# Designing a minibinder against an AP2/ERF domain-containing protein

The target is an AP2/ERF domain-containing protein from the Terrabacteria group; AP2/ERF domains are best known for binding DNA. The binder is a 90-residue minibinder.

Target sequence: MVKKVYVRNIDDYILVDDQDYERVNAFLWHITYAHQTRRCLAFIEGKKVALPKYITGVNHAYQKEKNLDFTRQNIGIDAHKYRYRQPQKNSSCPYKGVSYHKSTACSKKYRAMISLGDRQVFLGYFETDKEAAHAYNQAVVKYWNGNGYMNDI

Starting binder sequence: MSEEEKREILRELLELAESAVKNEPFTEEQLEYLREMIAEGRRNEDIEALAKAYFILFAIFPERSDDDFPKEVIEMSEILTRYYNRKKAQ

Predicted complex (target, then binder):
Amino acid sequence: MVKKVYVRNIDDYILVDDQDYERVNAFLWHITYAHQTRRCLAFIEGKKVALPKYITGVNHAYQKEKNLDFTRQNIGIDAHKYRYRQPQKNSSCPYKGVSYHKSTACSKKYRAMISLGDRQVFLGYFETDKEAAHAYNQAVVKYWNGNGYMNDI
Amino acid sequence: MSEEEKREILRELLELAESAVKNEPFTEEQLEYLREMIAEGRRNEDIEALAKAYFILFAIFPERSDDDFPKEVIEMSEILTRYYNRKKAQ
Repeated sequence: MVKKVYVRNIDDYILVDDQDYERVNAFLWHITYAHQTRRCLAFIEGKKVALPKYITGVNHAYQKEKNLDFTRQNIGIDAHKYRYRQPQKNSSCPYKGVSYHKSTACSKKYRAMISLGDRQVFLGYFETDKEAAHAYNQAVVKYWNGNGYMNDI
Repeated sequence: MSEEEKREILRELLELAESAVKNEPFTEEQLEYLREMIAEGRRNEDIEALAKAYFILFAIFPERSDDDFPKEVIEMSEILTRYYNRKKAQ
């Protein structure tokens, strides 16, 4: 069974499972759009909380179809979210999977690596960061069927 | 809900909304909408107008982490949460 929770900022209702109604209905939920993504958020204990995470208690919870349905059947867990992380801010290179290695005798200073969760795969050394970034993109295609972050080259 | 309680909620929301408008960089279009809702809230003693101001403020900061939201916005959310929960209990 499902129940409706009023969302005041859009003057509409979201759907939740009956078991989640009371705890969800206790807060002021907002539908927002950021980076062309619809999110349902509330402040709980002074912190911004996403509704899929609030319902499941899991950080990687997401809404399968982006609509007003927040029943548990429409909530998934994305164990492969790491595939979509952008390059780290403090990285030595602006490309994911690429690092600069000034060690030793080779003119090819840029190393490409891809993380497959529990192991790392060496993709090679390259003369330019863009060549190494391309090798990473090819690995995303090879290992994840293109389902991951792709460097903008 | 008593009239005195409503007036206290209104006073708190007005103070927070005016502080948020004063302390944050907004475009002239954003300021126009916010000032209109705050003025309506004050003129008509209308808590719903201040709820709209809150949602405008929230929409402006959707990209920020939990620590980047102005304290005024977080406090307005807490006050409005209590207000609407009490209305539902009626």

All structures here are computed models, and whether a swap helps, hurts or leaves binding alone is also a computed judgement, not a measurement.

The site is a strand surface on the target, with His30, Thr32, Ala34, Leu41, Phe43 and Lys48 at its heart. Arg8, Asn9 and the stretch from Asn25 to Trp29 form one edge. The binder covers it with helix 3, helix 4 and the loop between them. In the starting model, binder Phe55 and Phe58 lie on the strands, Phe69, Val73, Ile74 and Ser77 surround target Phe43, and Glu48 forms a salt bridge with target Arg8. Each candidate below is built from the best design so far and compared with it.

## 1. Isoleucine at position 37

This candidate puts isoleucine in place of Met37, on binder helix 2. Met37 has no steady contact with the target.

Here isoleucine in place of Met37 is predicted to raise binding, and the candidate becomes the best design so far. Ile37 doesn't touch the target either. Elsewhere, Glu63 gains a hydrogen bond to the backbone of target His35 and Leu80 reaches Leu28, while Tyr54 loses its hydrogen bond to His30. The contacts don't show how a remote swap does this; an effect through the binder's own packing is possible.

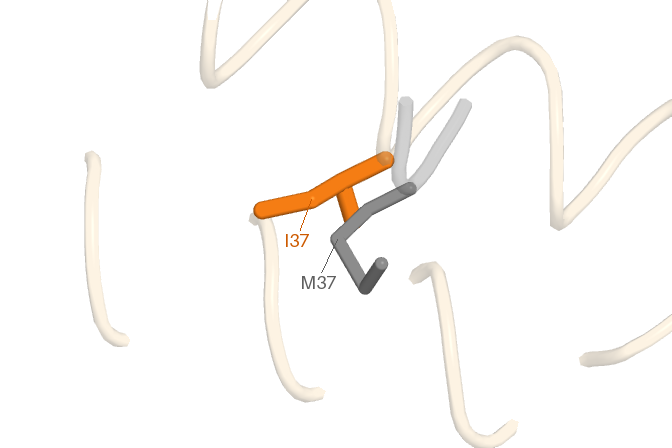
Isoleucine in place of Met37, with the old side chain in gray and the new one in orange; no part of the target, which would be blue, is close enough to be drawn. Here and below, any dashes link polar atoms that lie close in one sampled model; a bond that most other predictions lack is treated as absent in the text.

## 2. Tyrosine at position 78

The swap is tyrosine in place of Glu78, on helix 4, where the glutamate only grazes target Gly46.

Within the binder, the Glu78 to tyrosine change is predicted to decrease its affinity for the target, so the best design so far stays. Tyr78 lies against Phe43 and hydrogen-bonds to the backbone of Gly46, and Tyr54 regains its bond to His30. But Pro62, Glu63 and Leu80 lose contacts with Lys48, His35 and Leu28. Perhaps the larger side chain gains locally at the expense of the rest of the interface.

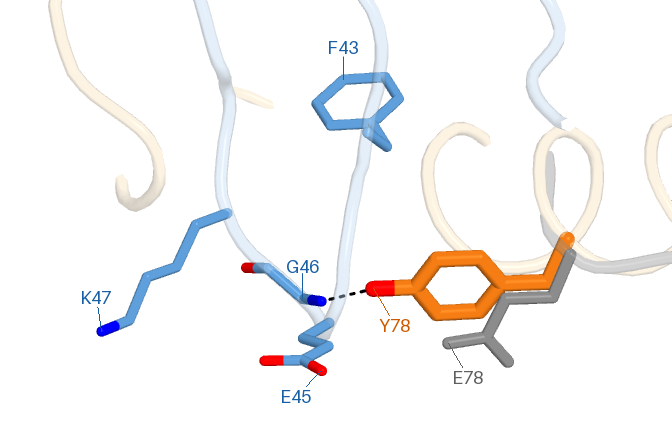
Tyrosine in place of Glu78, near target residues Phe43, Glu45, Gly46 and Lys47.

## 3. Leucine at position 74

Here leucine stands in place of Ile74, a helix 4 residue resting against target Phe43.

The entry for leucine in place of Ile74 lists its predicted effect on binding as unfavorable, and the swap is dropped. Leu74 still touches Phe43, and Lys88 gains contact with Asn25, but Glu63 loses its hydrogen bond to His35. The two side chains are equally greasy and equal in size, so the difference probably lies in their shape.

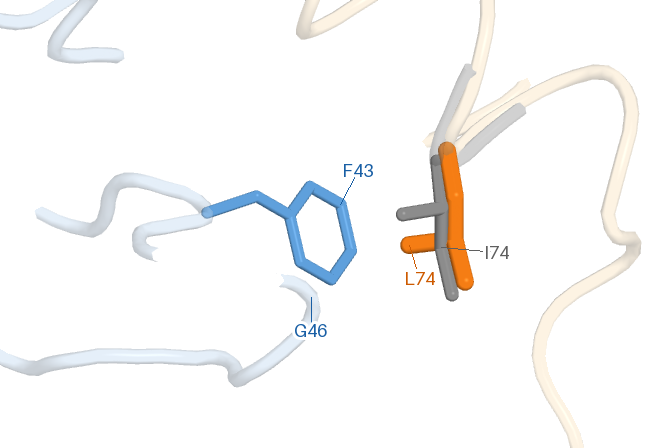
Leucine in place of Ile74, beside target residues Phe43 and Gly46.

## 4. Glutamate at position 58

This candidate carries glutamate in place of Phe58, mid-helix 3. The phenylalanine covers target His30, Thr32, Leu41, Phe43 and Lys48.

Here glutamate in place of Phe58 is predicted to lower binding, and the best design so far is kept. Glu58 forms a salt bridge with Lys48 and a hydrogen bond to His30, yet contact with Thr32 and Leu41 disappears. The new polar bonds probably don't repay the lost hydrophobic cover.

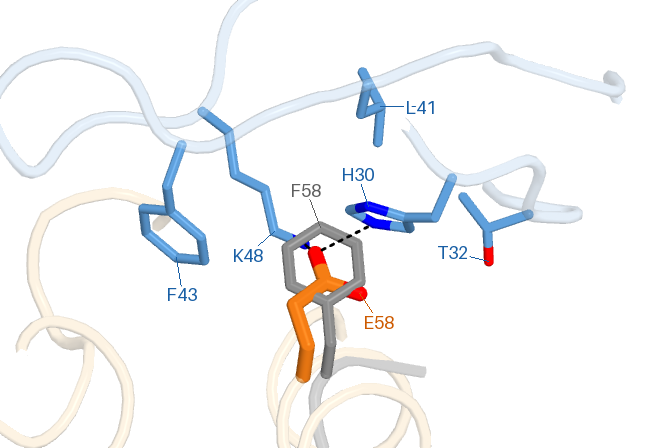
Glutamate in place of Phe58, with target residues His30, Thr32, Leu41, Phe43 and Lys48.

## 5. Aspartate at position 69

The swap is aspartate in place of Phe69, in the loop between helices 3 and 4, where the ring sits on target Phe43.

Within the binder, the Phe69 to aspartate change is predicted to decrease its affinity for the target; it isn't carried forward. Asp69 forms a salt bridge with Lys48 and still touches Phe43. However, the backbones of Pro62 and Arg64 both lose hydrogen bonds to Lys48, and Glu63 loses His35. A small, charged side chain is likely a poor substitute for an aromatic ring beside Phe43.

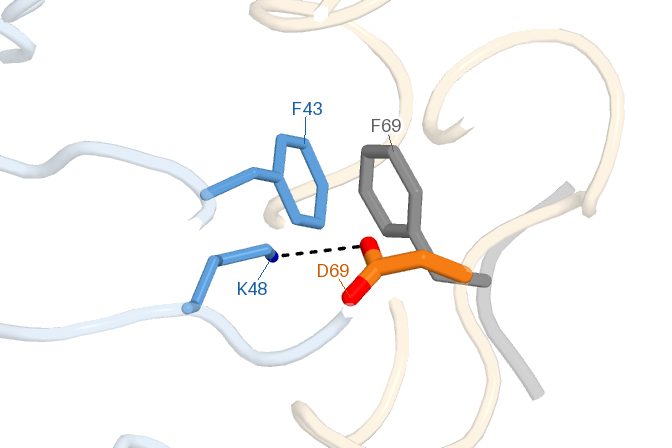
Aspartate in place of Phe69, with the old binder laid onto the new pose and target residues Phe43 and Lys48 drawn.

## 6. Aspartate at position 58

Position 58 returns, now with aspartate in place of Phe58 and the same five target residues beneath the ring.

The entry for aspartate in place of Phe58 lists its predicted effect on binding as unfavorable, leaving the best design so far as it was. Asp58 bonds to His30 and pairs with Lys48, but no longer touches Thr32, Leu41 or Phe43. As with glutamate, charge probably can't replace the greasy surface of the ring.

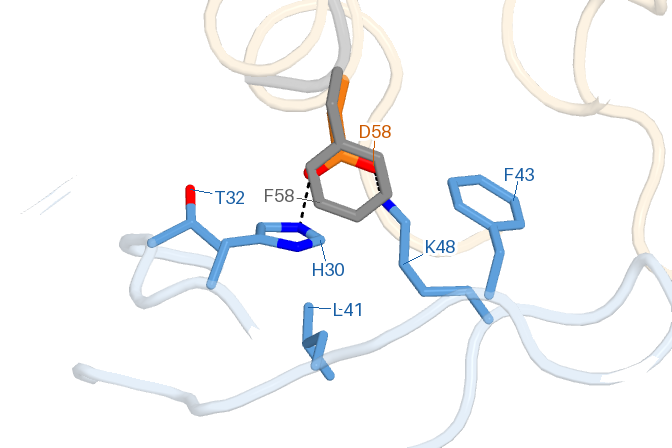
Aspartate in place of Phe58, with target residues His30, Thr32, Leu41, Phe43 and Lys48.

## 7. Serine at position 55

Here serine takes the place of Phe55, on helix 3, which spans target Arg8, Asn9, Leu28 and His30.

Here serine in place of Phe55 is predicted to lower binding, and the swap is set aside. Ser55 keeps only Asn9, while Phe58 loses Lys48 and Leu80 loses Leu28. Serine is probably too small to fill the space the ring occupied.

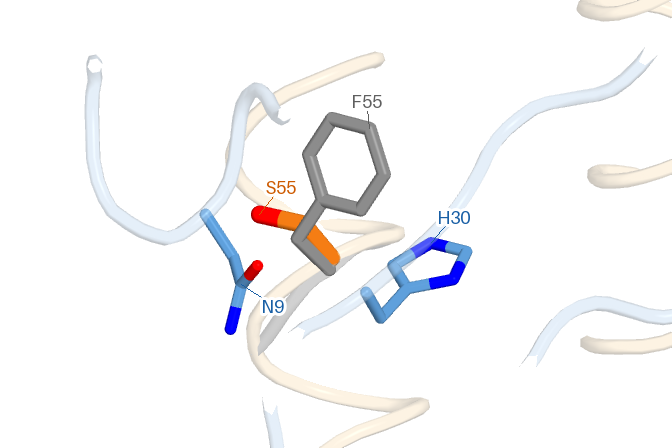
Serine in place of Phe55, with the old binder laid onto the new pose and target residues Asn9 and His30 drawn.

## 8. Valine at position 81

The swap is valine in place of Thr81, on helix 4, which makes only marginal contact with target Ala26, Phe27 and Leu28.

Within the binder, the Thr81 to valine change is predicted to decrease its affinity for the target by a large margin. The best design so far is unchanged. Val81 actually rests more firmly on Leu28, though Phe58 loses Thr32 and Glu63 loses His35. Valine lacks threonine's hydroxyl, but the contacts don't account for so large a drop.

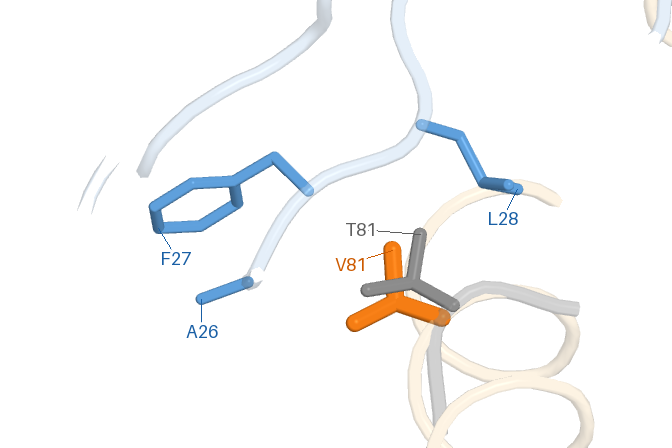
Valine in place of Thr81, near target residues Ala26, Phe27 and Leu28.

## 9. Lysine at position 63 with phenylalanine at position 84

Two swaps come together: lysine in place of Glu63, which touches target His35 and hydrogen-bonds to its backbone, and phenylalanine in place of Tyr84, which lies on Arg8 and Leu28.

The entry for this pair lists its predicted effect on binding as unfavorable, and neither swap is kept. Lys63 finds no steady contact and Phe84 keeps only Arg8. The backbone bonds from Pro62 and Arg64 to Lys48 also go. Losing the glutamate's bond may contribute, but the pair can't be separated.

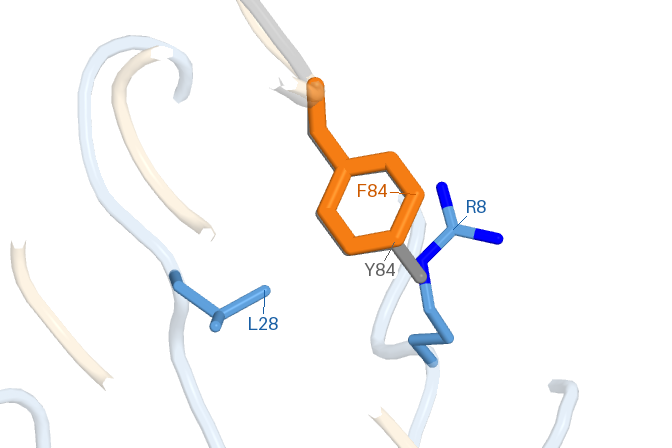
Phenylalanine in place of Tyr84, with target residues Arg8 and Leu28.

## 10. Phenylalanine at position 54

This candidate has phenylalanine in place of Tyr54, on helix 3, where the tyrosine rests on target Leu28 and His30.

Here phenylalanine in place of Tyr54 is predicted to lower binding strongly, so the best design so far remains. The model doesn't settle on a trustworthy placement, so no new contacts can be read. Only the hydroxyl is removed, which suggests that a polar group matters here.

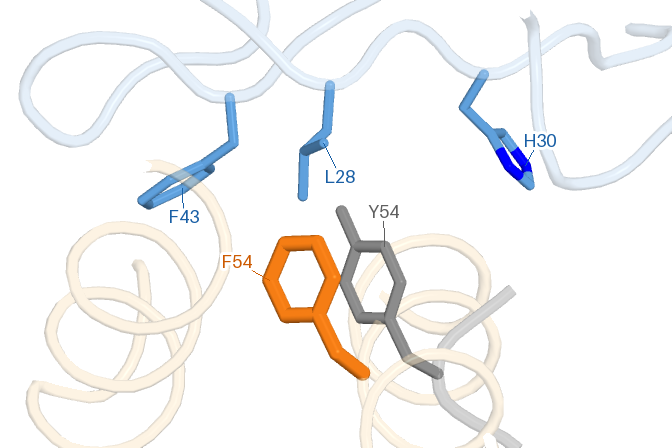
Phenylalanine in place of Tyr54, with target residues Leu28, His30 and Phe43.

## 11. Phenylalanine at positions 48 and 63

Both swaps are on helix 3: phenylalanine in place of Glu48, which forms the salt bridge with target Arg8, and phenylalanine in place of Glu63, which contacts His35.

Within the binder, the double change is predicted to decrease its affinity for the target by a large margin, and it is not adopted. Again the model gives no reliable placement. Removing two negative charges, one of them paired with Arg8, is a likely problem, but the shares of the two swaps are unknown.

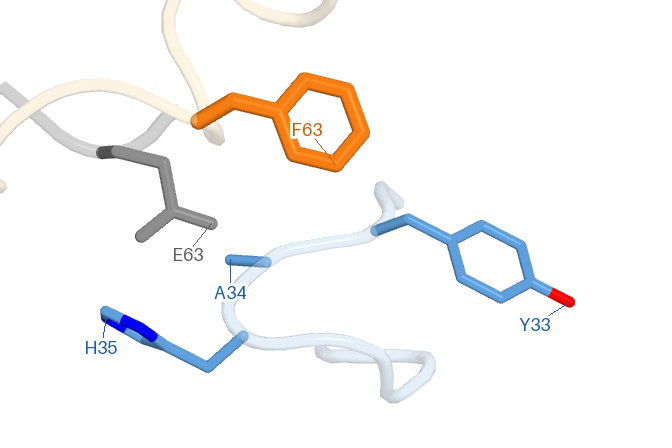
Phenylalanine in place of Glu63, laid onto the earlier design's pose, with target residues Tyr33, Ala34 and His35.

## 12. Glutamine at position 84

The swap is glutamine in place of Tyr84, near the end of helix 4, where the tyrosine covers target Arg8 and Leu28.

The entry for glutamine in place of Tyr84 lists its predicted effect on binding as strongly unfavorable, and the best design so far stands. Gln84 has only faint contact with Arg8, Phe27 and Leu28. Binder Lys87 also comes close to Arg8, like charge facing like, and Glu63 loses His35. Losing the broad aromatic surface is the likely cost.

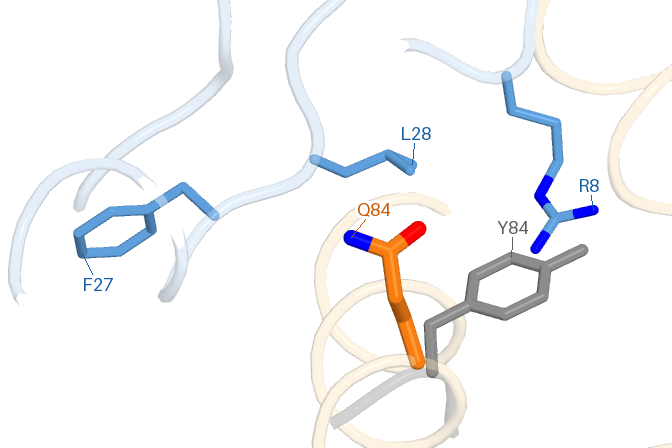
Glutamine in place of Tyr84, near target residues Arg8, Phe27 and Leu28.

## 13. Threonine at position 85

Here threonine replaces Asn85, whose side chain hydrogen-bonds to the backbone of target Ala26.

Here threonine in place of Asn85 is predicted to lower binding strongly; the swap goes no further. Thr85 touches Ala26 but doesn't make the bond, and Lys88 loses its bond to the backbone of Asn25. Threonine's shorter side chain probably can't replace the asparagine's amide.

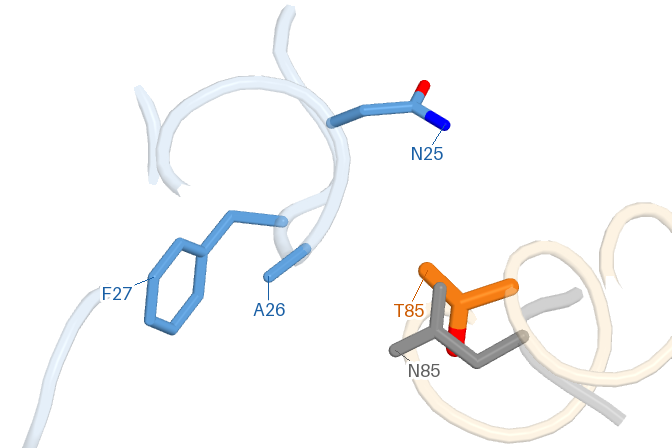
Threonine in place of Asn85, with target residues Asn25, Ala26 and Phe27.

## 14. Leucine at position 62

This candidate places leucine in place of Pro62, toward the end of helix 3. The proline touches target Ala34, and its backbone hydrogen-bonds to Lys48.

Within the binder, the Pro62 to leucine change is predicted to increase its affinity for the target by a large margin, and it is carried forward in the new best design so far. Leu62 touches both Ala34 and Leu41. Asp66 gains a salt bridge with Arg39 and a backbone bond to Lys48, and Tyr54 regains His30. These outweigh lost contacts from Phe58 and Arg64, probably helped by leucine's longer greasy side chain.

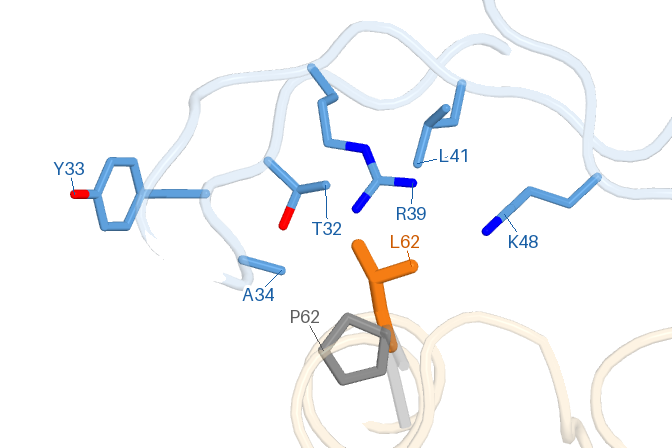
Leucine in place of Pro62, with target residues Thr32, Tyr33, Ala34, Arg39, Leu41 and Lys48.

## 15. Alanine at position 50 with histidine at position 54

Two helix 3 swaps are combined: alanine in place of Leu50, which has no steady target contact, and histidine in place of Tyr54, which rests on target Leu28 and His30 and hydrogen-bonds to His30.

The entry for this pair lists its predicted effect on binding as favorable, and both swaps join the best design so far. His54 keeps the bond to His30 but not the tyrosine's packing, Ala50 touches nothing, and Phe58 regains Thr32. A polar ring at position 54 seems compatible with the site, though the gain can't be assigned to either swap.

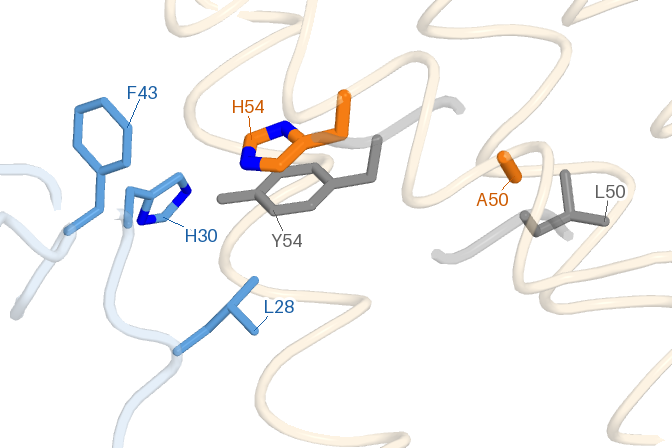
Histidine in place of Tyr54 and alanine in place of Leu50, with target residues Leu28, His30 and Phe43.

## 16. Alanine at position 48

The swap is alanine in place of Glu48, the salt-bridge partner of target Arg8, now tested alone.

Here alanine in place of Glu48 is predicted to lower binding, so the glutamate stays. Ala48 makes no steady contact, Phe58 loses Thr32 and Tyr84 loses Leu28. The missing negative charge opposite Arg8 is the likely reason.

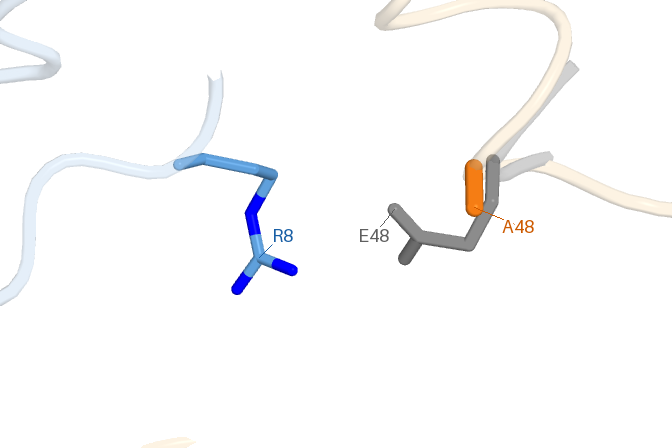
Alanine in place of Glu48, with target residue Arg8.

## 17. Glutamine at position 81

Glutamine now stands in place of Thr81, which in the current model rests on target Phe27.

Within the binder, the Thr81 to glutamine change is predicted not to alter its affinity for the target, and threonine is retained. Gln81 touches Phe27 and Leu28 and adds a hydrogen bond to the backbone of Leu28. Any benefit from that bond may be offset by the cost of ordering a longer, flexible side chain.

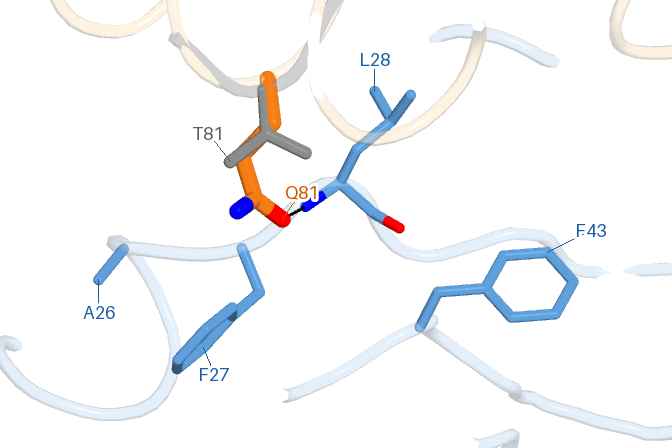
Glutamine in place of Thr81, with target residues Ala26, Phe27, Leu28 and Phe43.

## 18. Tyrosine at position 67

This candidate has tyrosine in place of Asp67, a loop residue in a salt bridge with target Lys48.

The entry for tyrosine in place of Asp67 lists its predicted effect on binding as null, and the aspartate is retained. Tyr67 makes no steady contact. Neighboring Asp66 also pairs with Lys48, which may be why losing this salt bridge costs so little.

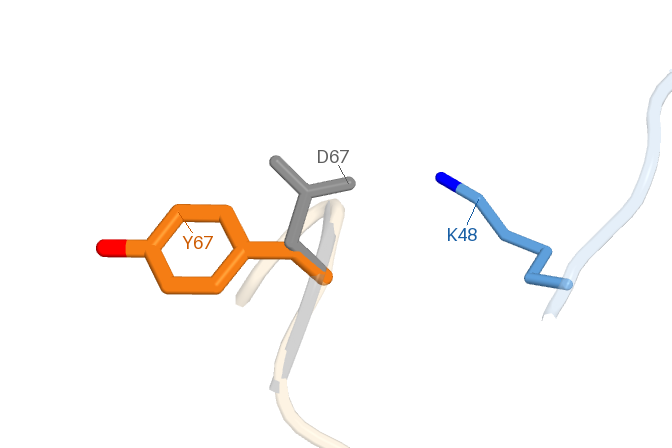
Tyrosine in place of Asp67, with target residue Lys48.

## The final design

The overall best is the candidate from section 15. It carries isoleucine at 37, alanine at 50, histidine at 54 and leucine at 62, and is predicted to bind far better than the starting design.

Final binder sequence: MSEEEKREILRELLELAESAVKNEPFTEEQLEYLREIIAEGRRNEDIEAAAKAHFILFAIFLERSDDDFPKEVIEMSEILTRYYNRKKAQ

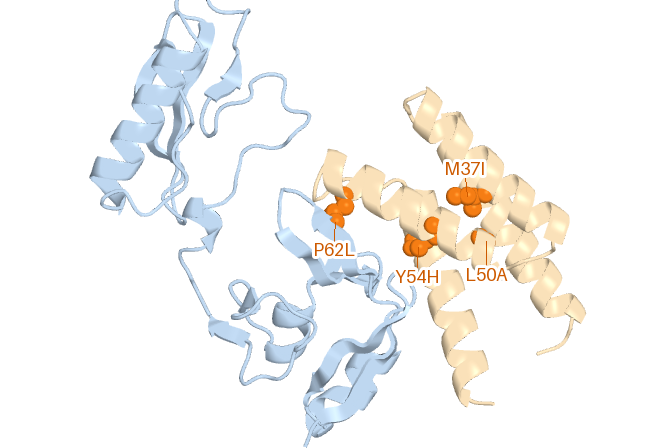
The whole final complex, with the target in pale blue, the binder in pale orange and the side chains that differ from the start as orange spheres.

## What this target wants from a binder

The predictions favor greasy cover over the strands: phenylalanine at 55, 58 and 69, isoleucine at 74, and leucine at 62 reaching Ala34 and Leu41. Acids at 58 or 69 can pair with Lys48 and still lose ground.

Around that core, polar groups need particular partners. Glutamate at 48 suits Arg8, and asparagine at 85 suits the backbone of Ala26. Position 54 favors a ring with a polar group: tyrosine or histidine rather than phenylalanine, though histidine was tried only alongside alanine at 50. Glutamate at 63 looks useful beside His35, but its replacements always came with a second swap. At 84, tyrosine is clearly favored over glutamine; phenylalanine there remains unresolved.

Position 81 accepts threonine or glutamine but not valine, for reasons the contacts leave open. Position 67 is tolerant while Asp66 still holds Lys48. Avoid trading the central aromatics for small or charged side chains, and don't assume that an added contact means a better binder: tyrosine at 78 gains two and is still predicted to be worse.